# Shaping a nanobody against a response regulator

The target was a response regulator from Gammaproteobacteria, possibly a single domain of it.

Target sequence: MFAKRYYLEQLNKVENDLLIDRNSIKIAIIDDKEVPYLDSLRRSGYNVQHYKDIEDFDMLKAYSVIVCDIKGVGKSFGSKLEGAYIIKEARKLYPEKYIIAMSSAVYKISVAKVIGVADDKIIRDVDVDKVLDSIDTAVNTMRSNRLRWLRLRDNLLNTHNVDIYDVWKIEQAFIVAMINKDKTKLEKNKTINHANDLVKGLLINFISGIIF

Starting nanobody, numbered sequentially along the chain: QVQLQESGGGLVQPGGSLRLSCAASGFTFDRYSMSWVRQAPGEGREWVSYIKHVFDVTYYADSVKGRFTIARDNVKNTLYLLMDSLKSDDTAVYYCAREPRGYTGYGSLEALDVWGQGTQVTVSS

The two are predicted to dock like this:
């Protein structure tokens, strides 16, 4: 009989000791135009890669922060939504990743509904300090395995209707992994191994991103 | 100093309406998603609604959907909750709360980082 319960609040006290190194947080910028602030980001210590477009979503697996222009990208997917399609699908496939929409001040209501799944937006042609602030917030969020878990937990419960007791069991293993700085038992968790293929894939991707 | 201050609570009859306001100060209001939370006597806190800073996307608890409307005025730095068709079980203290940046509104009360003092709403027959 398991007698001890763990609570996410136990991680608040030690969160600074659990933060992933800033340079390990990889940023993808998907923009068909030049990225004038790219060198400024790199000089500020951010790990950033520019893509003029993408042809599949598997490459995004390596990135924790996705900055995507809503225009001029995503054309290979056969969607009139352009970059908004990338944002929509990335949110679906990678519920824990931080997604920033890059937009002009003007866009259609149908696009606004789709890009509303993003975590933040950057208005094109703002000064570099505002871009750096948005990127810094995204990186600091993704440096926290606790916040990444909370984001995935919401998706498991509300989008995939995973049984709340199964989510609770996985969360117990996650908290233990954080406290012990050892994800070996989490990787072997039986509740994860018995989940359907889609849910198991989301959990495996999340666990692979845990670094101590 | 970051501060949230609710107002507009009061006594109302069943079927009545109220508008709650939450004045925000000390932070860049339009960069934060905001929530309304309520606590009935003798009960735990219940998340009511949120509004995202990204395109003002809104979400409601099932118990209030269709009756309550969340809105924000980024010029006045004010959050609103428009409550219609009030029932006795809407009686509670209503809190305005700020979601930290990077948070996506999963309904967890533990993540909310700034709270107002609350305003009492009483629906009595």
């Amino acid at each position: 009989m398991f007698a001890k319960r763990y609570y996410l609040e136990q991680l608040n006290k030690v969160e600074n000791d659990l933060l992933i190194d800033r340079n390990s947080i990889k940023i993808a910028i998907i923009d068909d135009k030049e990225v004038p602030y790219l060198d400024s980001l790199r000089r500020s210590g951010y790990n950033v890669q520019h893509y003029k477009d993408i042809e599949d979503f598997d490459m995004l697996k390596a990135y924790s922060v996705i900055v995507c222009d809503i225009k001029g990208v995503g054309k290979s997917f056969g969607s009139k939504l352009e970059g908004a399609y990338i944002i929509k699908e990335a949110r679906k496939l990678y519920p824990e990743k931080y997604i920033i929409a890059m937009s002009s001040a003007v866009y259609k209501i149908s696009v606004a509904k789709v890009i509303g799944v993003a975590d933040d937006k950057i208005i094109r042609d703002v000064d570099v300090d505002k871009v750096l602030d948005s990127i810094d917030t995204a990186v600091n969020t993704m440096r926290s395995n606790r916040l990444r878990w909370l984001r995935l937990r919401d998706n498991l419960l509300n989008t995939h209707n995973v049984d709340i007791y199964d989510v609770w069991k996985i969360e117990q293993a996650f908290i233990v992994a954080m406290i012990n700085k050892d994800k070996t038992k989490l990787e072997k968790n039986k509740t994860i191994n018995h989940a359907n293929d889609l849910v198991k894939g989301l959990l495996i991707n999340f666990i692979s991103g845990i670094i101590f | 100093q970051v501060q949230l201050q609710e107002s507009g609570g009061g006594l109302v009859q069943p079927g009545g309406s109220l508008r709650l306001s939450c004045a925000a100060s000390g932070f860049t209001f339009d960069r934060y998603s905001m929530s309304w939370v309520r606590q009935a006597p003798g009960e735990g806190r219940e998340w009511v609604s949120y509004i995202k800073h990204v395109f003002d996307v809104t979400y409601y608890a099932d118990s209030v959907k269709g009756r309550f409307t969340i809105a924000r005025d980024n010029v006045k730095n004010t959050l609103y909750l428009l409550m219609d068709s009030l029932k006795s079980d809407d009686t509670a203290v209503y809190y305005c709360a700020r979601e930290p940046r990077g948070y996506t509104g999963y309904g967890s009360l533990e993540a909310l980082d700034v709270w107002g003092q609350g305003t009492q709403v009483t629906v009595s027959s």

Every structure and binding outcome here was predicted by computer rather than measured.

## The three binding loops

The first variant put asparagine in place of the nanobody's His53, in the CDR2 loop, and glutamine in place of Arg101, in CDR3. Neither original residue had assignable contacts, because the starting design could not be placed reliably on the target. In silico, the pair lowered affinity, and placement remained uncertain. The starting design stayed as the template, the best design so far and the base for new mutations.

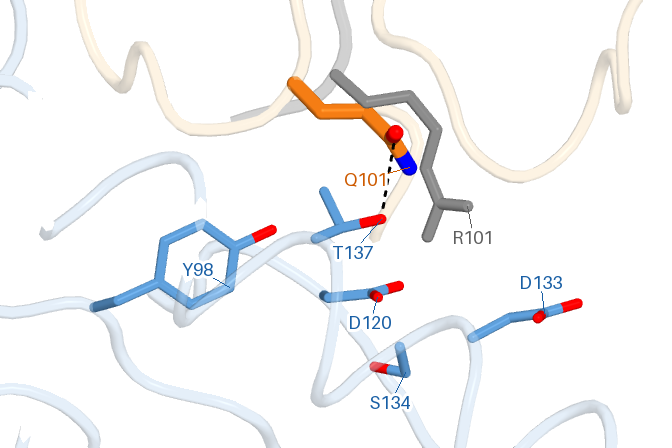
Glutamine (orange) in place of Arg101 (gray), with target residues including Asp133 and Thr137 in blue. The close-ups each come from a single predicted structure, whose polar contacts are dashed; the discussion ignores those that don't recur across predictions.

Next came prolines in place of Arg101 and Tyr106, both in CDR3. Taken together, they appeared to disfavor binding in the prediction. Proline restricts the backbone, but without a dependable pose the cause stayed open.

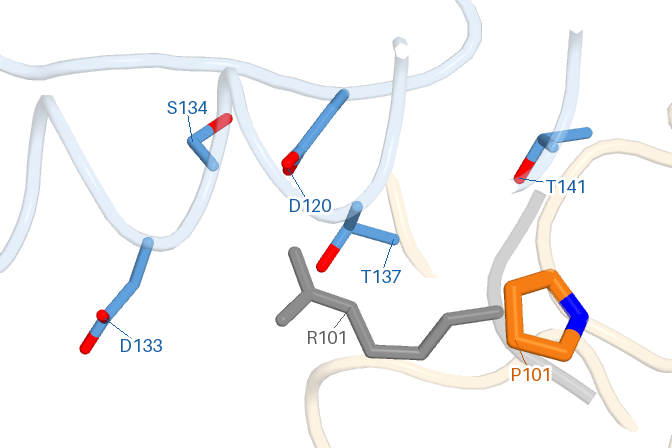
Proline in place of Arg101, with target Asp133, Ser134 and Thr137.

Aspartate in place of Thr104 and arginine in place of Glu110 rearranged the charges along CDR3. The computed verdict was probably a worse binder. No trustworthy contacts emerged to explain it.

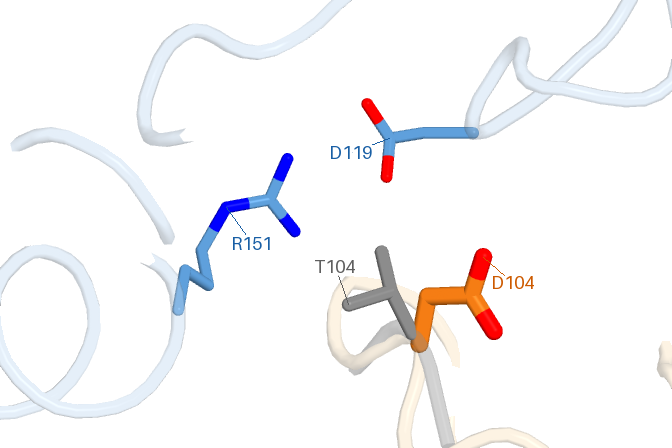
Aspartate in place of Thr104, with target Asp119 and Arg151.

Another variant combined tyrosine in place of Lys52, isoleucine in place of His53 and lysine in place of Arg101. Its predicted binding fell short of the template's. It too lacked a clear position on the target.

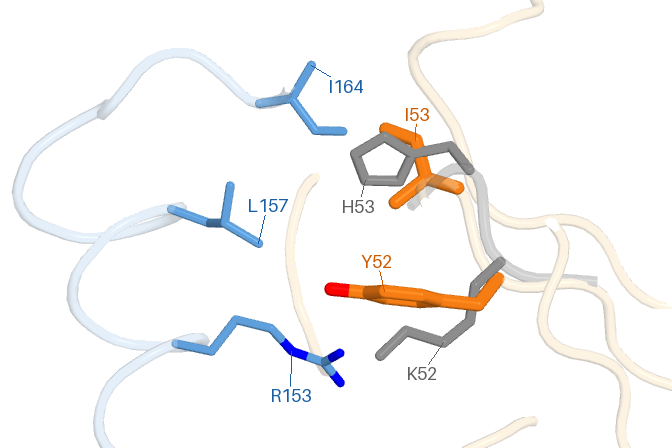
Tyrosine and isoleucine in place of Lys52 and His53, with the old binder overlaid on the new pose beside target Arg153, Leu157 and Ile164.

Glycine went in place of Arg31, in CDR1, and arginine in place of Phe55, in CDR2. The binder with these mutations was predicted to underperform the template, again without an interpretable interface.

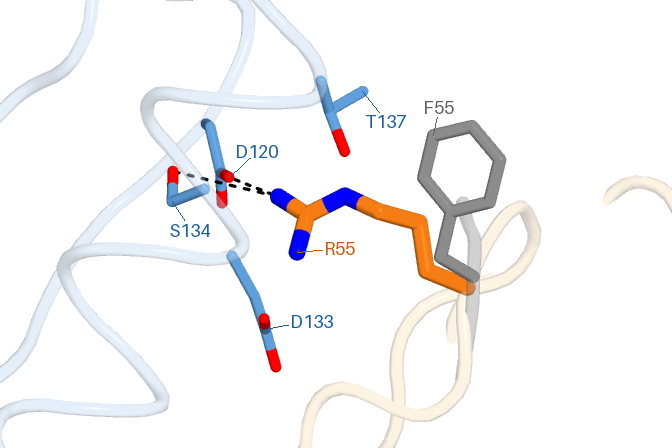
Arginine in place of Phe55, with the old binder overlaid on the new pose beside target Asp120 and Asp133.

Back in CDR3, isoleucine went in place of Pro100 and threonine in place of Ser108. In silico, affinity rose sharply, and a credible pose appeared. Ile100 rested against target Leu147, while Thr108 only grazed target Arg153. Replacing proline may have freed the backbone while giving the leucine a hydrophobic partner, although the two mutations were never separated. This variant became the template.

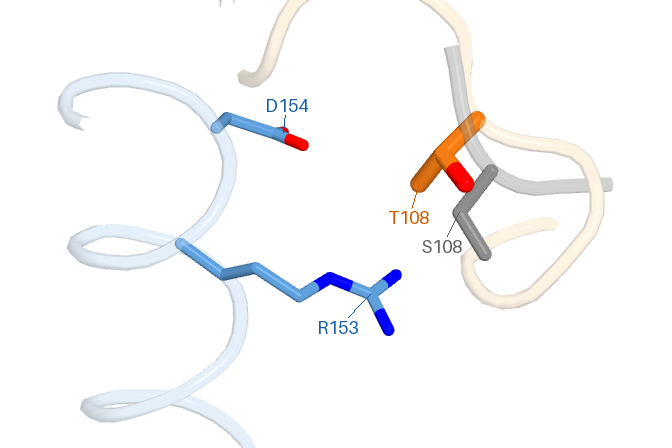
Threonine in place of Ser108, with target Arg153 and Asp154.

## The Asp120 region and the Arg151 helix of the target

The next variant had lysine in place of Arg31, tyrosine in place of Phe55 and leucine in place of Val57. Arg31 had formed salt bridges with target Asp120 and Asp133 and a hydrogen bond to Ser134. Phe55 had lain against target Ile115, Gly116 and Lys121, and Val57 against that same glycine.

As a set, the mutations appeared to disfavor binding strongly, and the model lost its reliable pose. Conservative swaps can still matter: lysine spans two carboxylates less readily than arginine, and the larger tyrosine and leucine may have crowded a close fit.

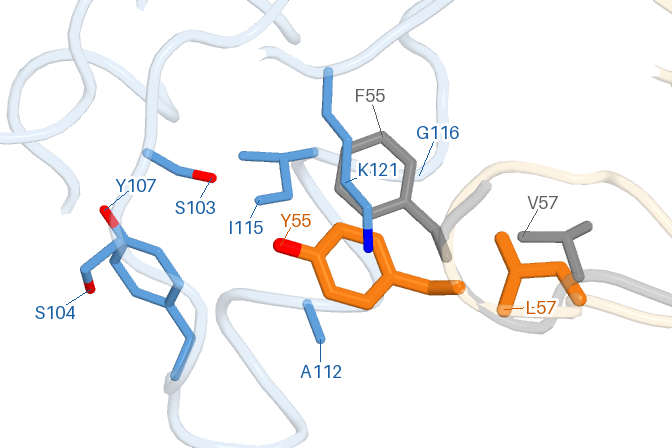
Tyrosine and leucine in place of Phe55 and Val57, with target Ile115, Gly116 and Lys121.

Alanine in place of Val54 came with aspartate in place of Tyr103. Val54 had touched target Asp120, while Tyr103 had leaned on target Leu150 and Arg151, its backbone hydrogen-bonding to the latter. By prediction this was probably a neutral change, and the template was kept.

Ala54 still reached target Asp120, and Asp103 kept the backbone bond but lost the packing. The binder's Thr104 gave up its hold on target Asp119 and its hydrogen bond to Arg151 to pack against Leu150 and Arg151, perhaps compensating for the missing ring.

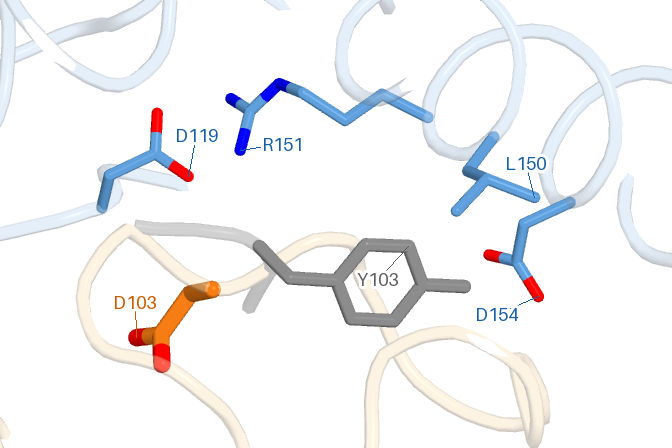
Aspartate in place of Tyr103, with target Leu150 and Arg151.

Then came lysine in place of Arg101, phenylalanine in place of Tyr103 and glycine in place of Thr104. Arg101 had made a salt bridge to target Asp133 and a hydrogen bond to Thr137. Tyr103 had covered target Leu150 and Arg151, and Thr104 had hydrogen-bonded to target Asp119 and Arg151. This variant's predicted binding surpassed the template's, so all three mutations were carried forward.

Lys101 kept the salt bridge, Phe103 kept the ring packing, and Gly104 made only glancing contact. The backbone of the binder's Tyr106 gained a hydrogen bond to target Asp154. The loop may have settled more comfortably, but with several hydrogen bonds lost, the contacts did not readily explain the gain.

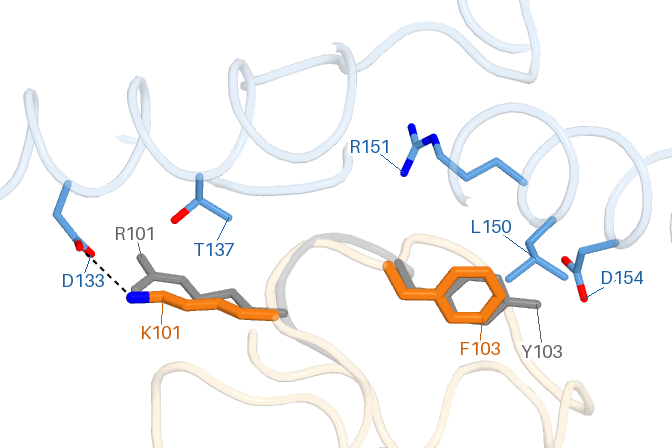
Lysine and phenylalanine in place of Arg101 and Tyr103, with target Asp133, Thr137, Leu150 and Arg151.

Leucine went in place of Gly102, whose backbone had bonded to target Arg151, and asparagine in place of Gly105, which had brushed target Asp154. The resulting binder was predicted to fall far below the template and could not be placed with confidence. The loop may need glycine's small size or backbone freedom at one or both positions.

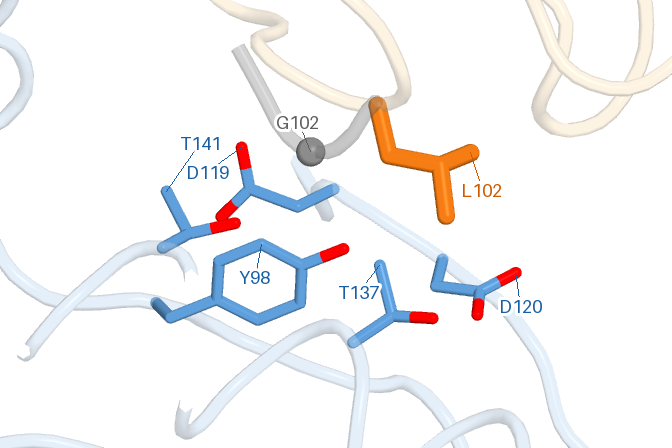
Leucine in place of Gly102, with target Tyr98, Thr137 and Thr141.

Tyrosine returned in place of Phe103, alongside arginine in place of Tyr106. Phe103 had rested on target Leu150 and Arg151, while Tyr106 had packed against target Asn158 and bonded through its backbone to Asp154. In silico, the pair lowered affinity.

Tyr103 added hydrogen bonds to target Leu150, Arg151 and Asp154, but the binder's Gly102 lost its backbone bond. Arg106 lay against target Asp154 and close to target Arg91. Repulsion between the two arginines may have outweighed the added bonds.

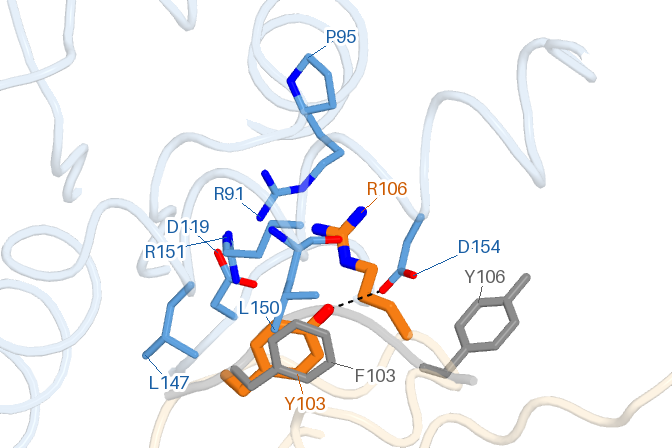
Tyrosine and arginine in place of Phe103 and Tyr106, with target Arg91, Leu150, Arg151 and Asp154.

Histidine in place of Lys52 was paired with threonine in place of Tyr106. Lys52 had hydrogen-bonded to the target backbone at Gly116 and Ala118, and Tyr106 had met target Asp154 and Asn158. Taken together, the mutations appeared binding-neutral in the model and were not kept.

His52 bonded to the backbone of target Asp119 instead, and Thr106 to target Asp154, while nearby CDR3 contacts reshuffled. One set of polar contacts seems to have stood in for another.

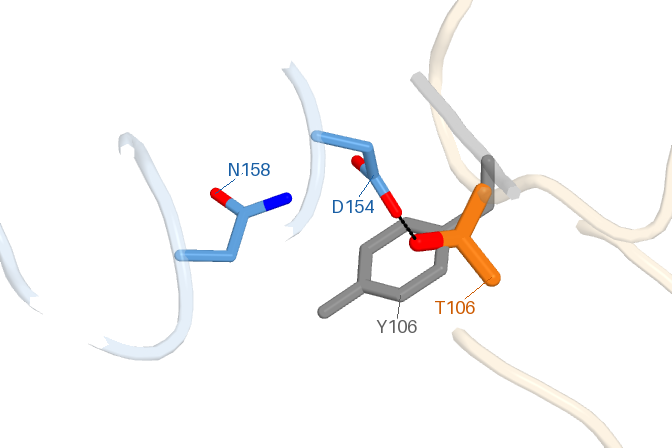
Threonine in place of Tyr106, with target Asp154 and Asn158.

## Along CDR3 and across to CDR2

The following variant put threonine in place of Gly104 and aspartate in place of Glu110. Gly104 had skimmed target Asp119 and Arg151, while Glu110 had made a salt bridge to target Arg153 and a backbone bond to Arg146. The computed verdict was probably a better binder, and it became the template.

The restored Thr104 packed against target Asp119 and hydrogen-bonded to it. Asp110 kept the salt bridge and tucked against target Leu8 and Leu150, despite the like charge of target Glu9 nearby. In the binder, Thr108 gained a hydrogen bond to target Arg153, though Gly102 lost its bond to target Arg151. The shorter acid may have drawn the loop closer, but either mutation could have supplied the gain.

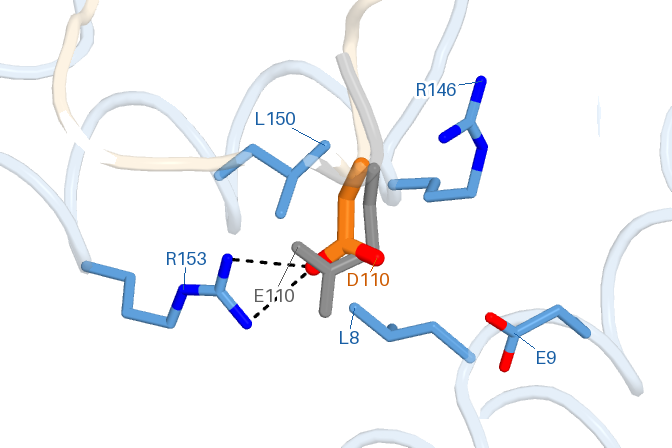
Aspartate in place of Glu110, with target Leu8, Glu9, Leu150 and Arg153.

Proline in place of Lys101, tryptophan in place of Phe103 and phenylalanine in place of Tyr106 came next. On the target, the lysine had held Asp133 and Thr137, the phenylalanine Leu150 and Arg151, and the tyrosine Asn158. This variant's predicted binding trailed the template's by a wide margin, and its pose became uncertain. Proline cannot form the salt bridge and tryptophan may have been too bulky, though neither was tested alone.

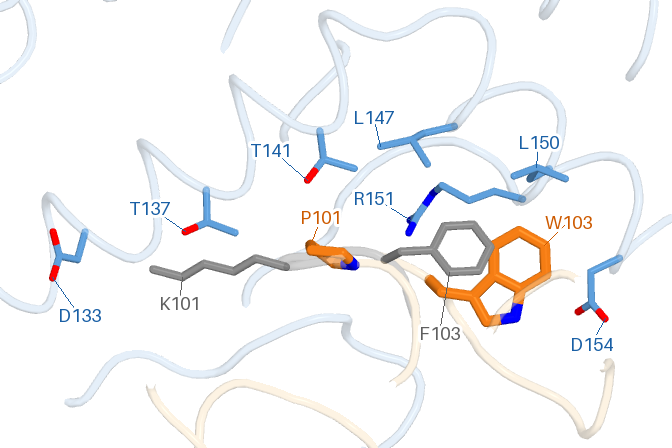
Proline and tryptophan in place of Lys101 and Phe103, with target Asp133, Thr137, Leu150 and Arg151.

Arginine went in place of His53, which had hydrogen-bonded to target Asp120, and proline in place of Tyr106, the partner of target Asn158. This binder was expected to underperform the template.

Arg53 formed a salt bridge with target Asp120, but the binder's Arg31 lost its own bridge there, and Lys101 lost its bridge to target Asp133. Pro106 merely brushed target Asp154. The added positive charge may have competed for an acidic patch that already had partners.

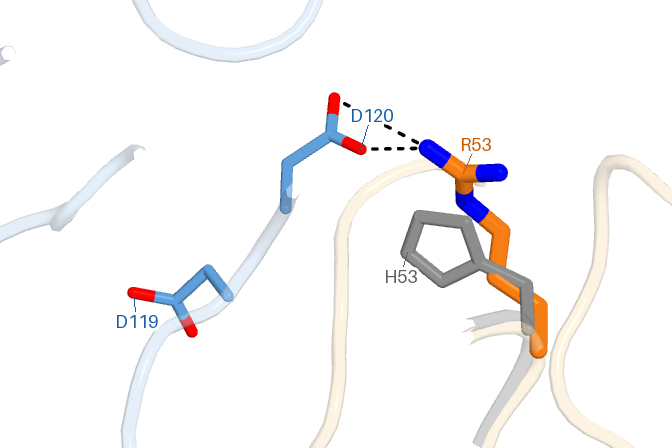
Arginine in place of His53, with target Asp119 and Asp120.

Asparagine in place of Gly102 accompanied histidine in place of Thr104. The glycine had sat lightly against target Tyr98, Thr137, Thr141 and Arg151, and the threonine had bonded to target Asp119. In silico, affinity dropped steeply.

Asn102 nevertheless hydrogen-bonded to target Tyr98 and Arg151. His104 pressed against target Arg91, Val117 and Asp119, without threonine's hydrogen bond. The extra contacts may have come at the cost of loop strain or of burying polar groups.

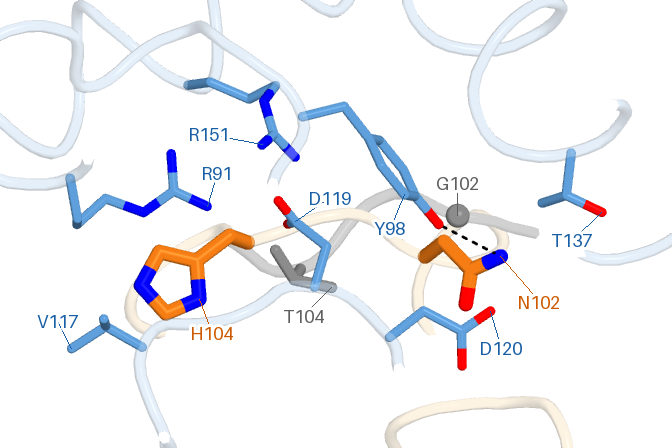
Asparagine and histidine in place of Gly102 and Thr104, with target Arg91, Tyr98 and Asp119.

Another variant carried methionine in place of Phe55, lysine in place of Thr104 and tyrosine in place of Gly105. Phe55 had covered target Ile115, Gly116, Ala118, Asp120 and Lys121. Thr104 had held target Asp119, and Gly105 had just reached target Asp154. Collectively, the mutations appeared to disfavor binding strongly, leaving no dependable modelled pose. Losing the flat ring or crowding CDR3 could each have been responsible.

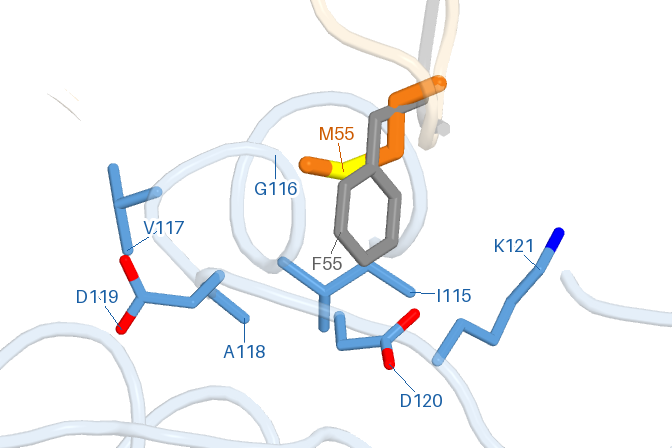
Methionine in place of Phe55, with the variant overlaid on the earlier pose beside target Ile115, Gly116 and Lys121.

Lysine went in place of Tyr106 and glutamine in place of Asp110. The tyrosine had rested on target Asn158, and the aspartate had paired with target Arg153 while touching Leu8 and Leu150. By prediction, this was probably a much worse binder.

Lys106 hardly engaged the target. Gln110 still touched target Leu150 and made a backbone bond to Arg146, but offered Arg153 only a hydrogen bond, and the binder's Thr108 lost its bond to that arginine. Giving up both a charge pair and ring packing plausibly explained the drop.

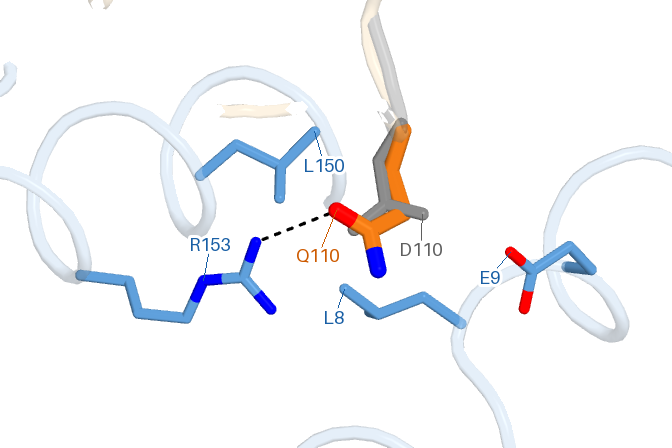
Glutamine in place of Asp110, with target Leu8, Glu9, Leu150 and Arg153.

## The interface as a whole

The best design carried isoleucine in place of Pro100, lysine in place of Arg101, phenylalanine in place of Tyr103, threonine in place of Ser108 and aspartate in place of Glu110. It had a confidently modelled interface and was predicted to bind far better than the starting nanobody.

Final sequence: QVQLQESGGGLVQPGGSLRLSCAASGFTFDRYSMSWVRQAPGEGREWVSYIKHVFDVTYYADSVKGRFTIARDNVKNTLYLLMDSLKSDDTAVYYCAREIKGFTGYGTLDALDVWGQGTQVTVSS

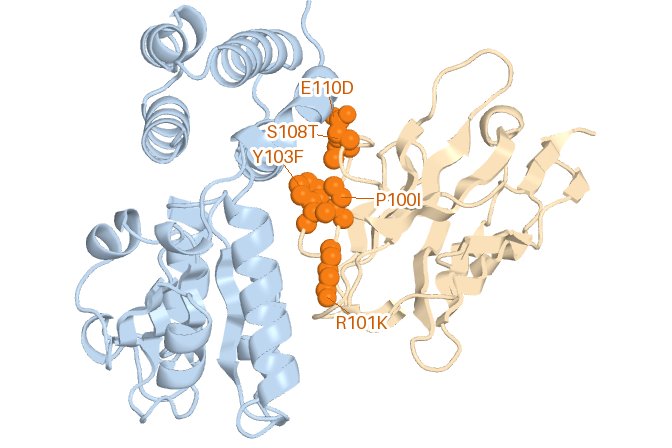
The final complex, with the target pale blue, the binder pale orange and side chains that differ from the start as orange spheres.

The predictions favored a binder that matched the target's charges. Arg31 and Lys101 served the acidic patch at target Asp120 and Asp133, helped by a hydrogen bond from the binder's His53. An acid at binder position 110 and a hydroxyl at 108 met target Arg153. Lys52 bonded to the target backbone, and Thr104 to target Asp119.

They also favored hydrophobic packing: Ile100 on target Leu147, Phe103 on target Leu150 and Arg151, and Val54, Phe55 and Val57 along the target stretch from Ile115 to Lys121. Tyr106 rested on target Asn158, although the neutral variants suggested that a ring was not essential at either 103 or 106.

Because mutations always came in groups, the cautions remain inferences. The predictions went against replacing the binder's Arg31, His53 or Phe55, enlarging Gly102 or Gly105, and putting anything larger than threonine at 104. They also disfavored proline at 101 or 106, a positive charge at 106 and loss of the acid at 110. The preferred CDR3 kept small residues at 102, 104 and 105, with a salt bridge anchoring it on either side.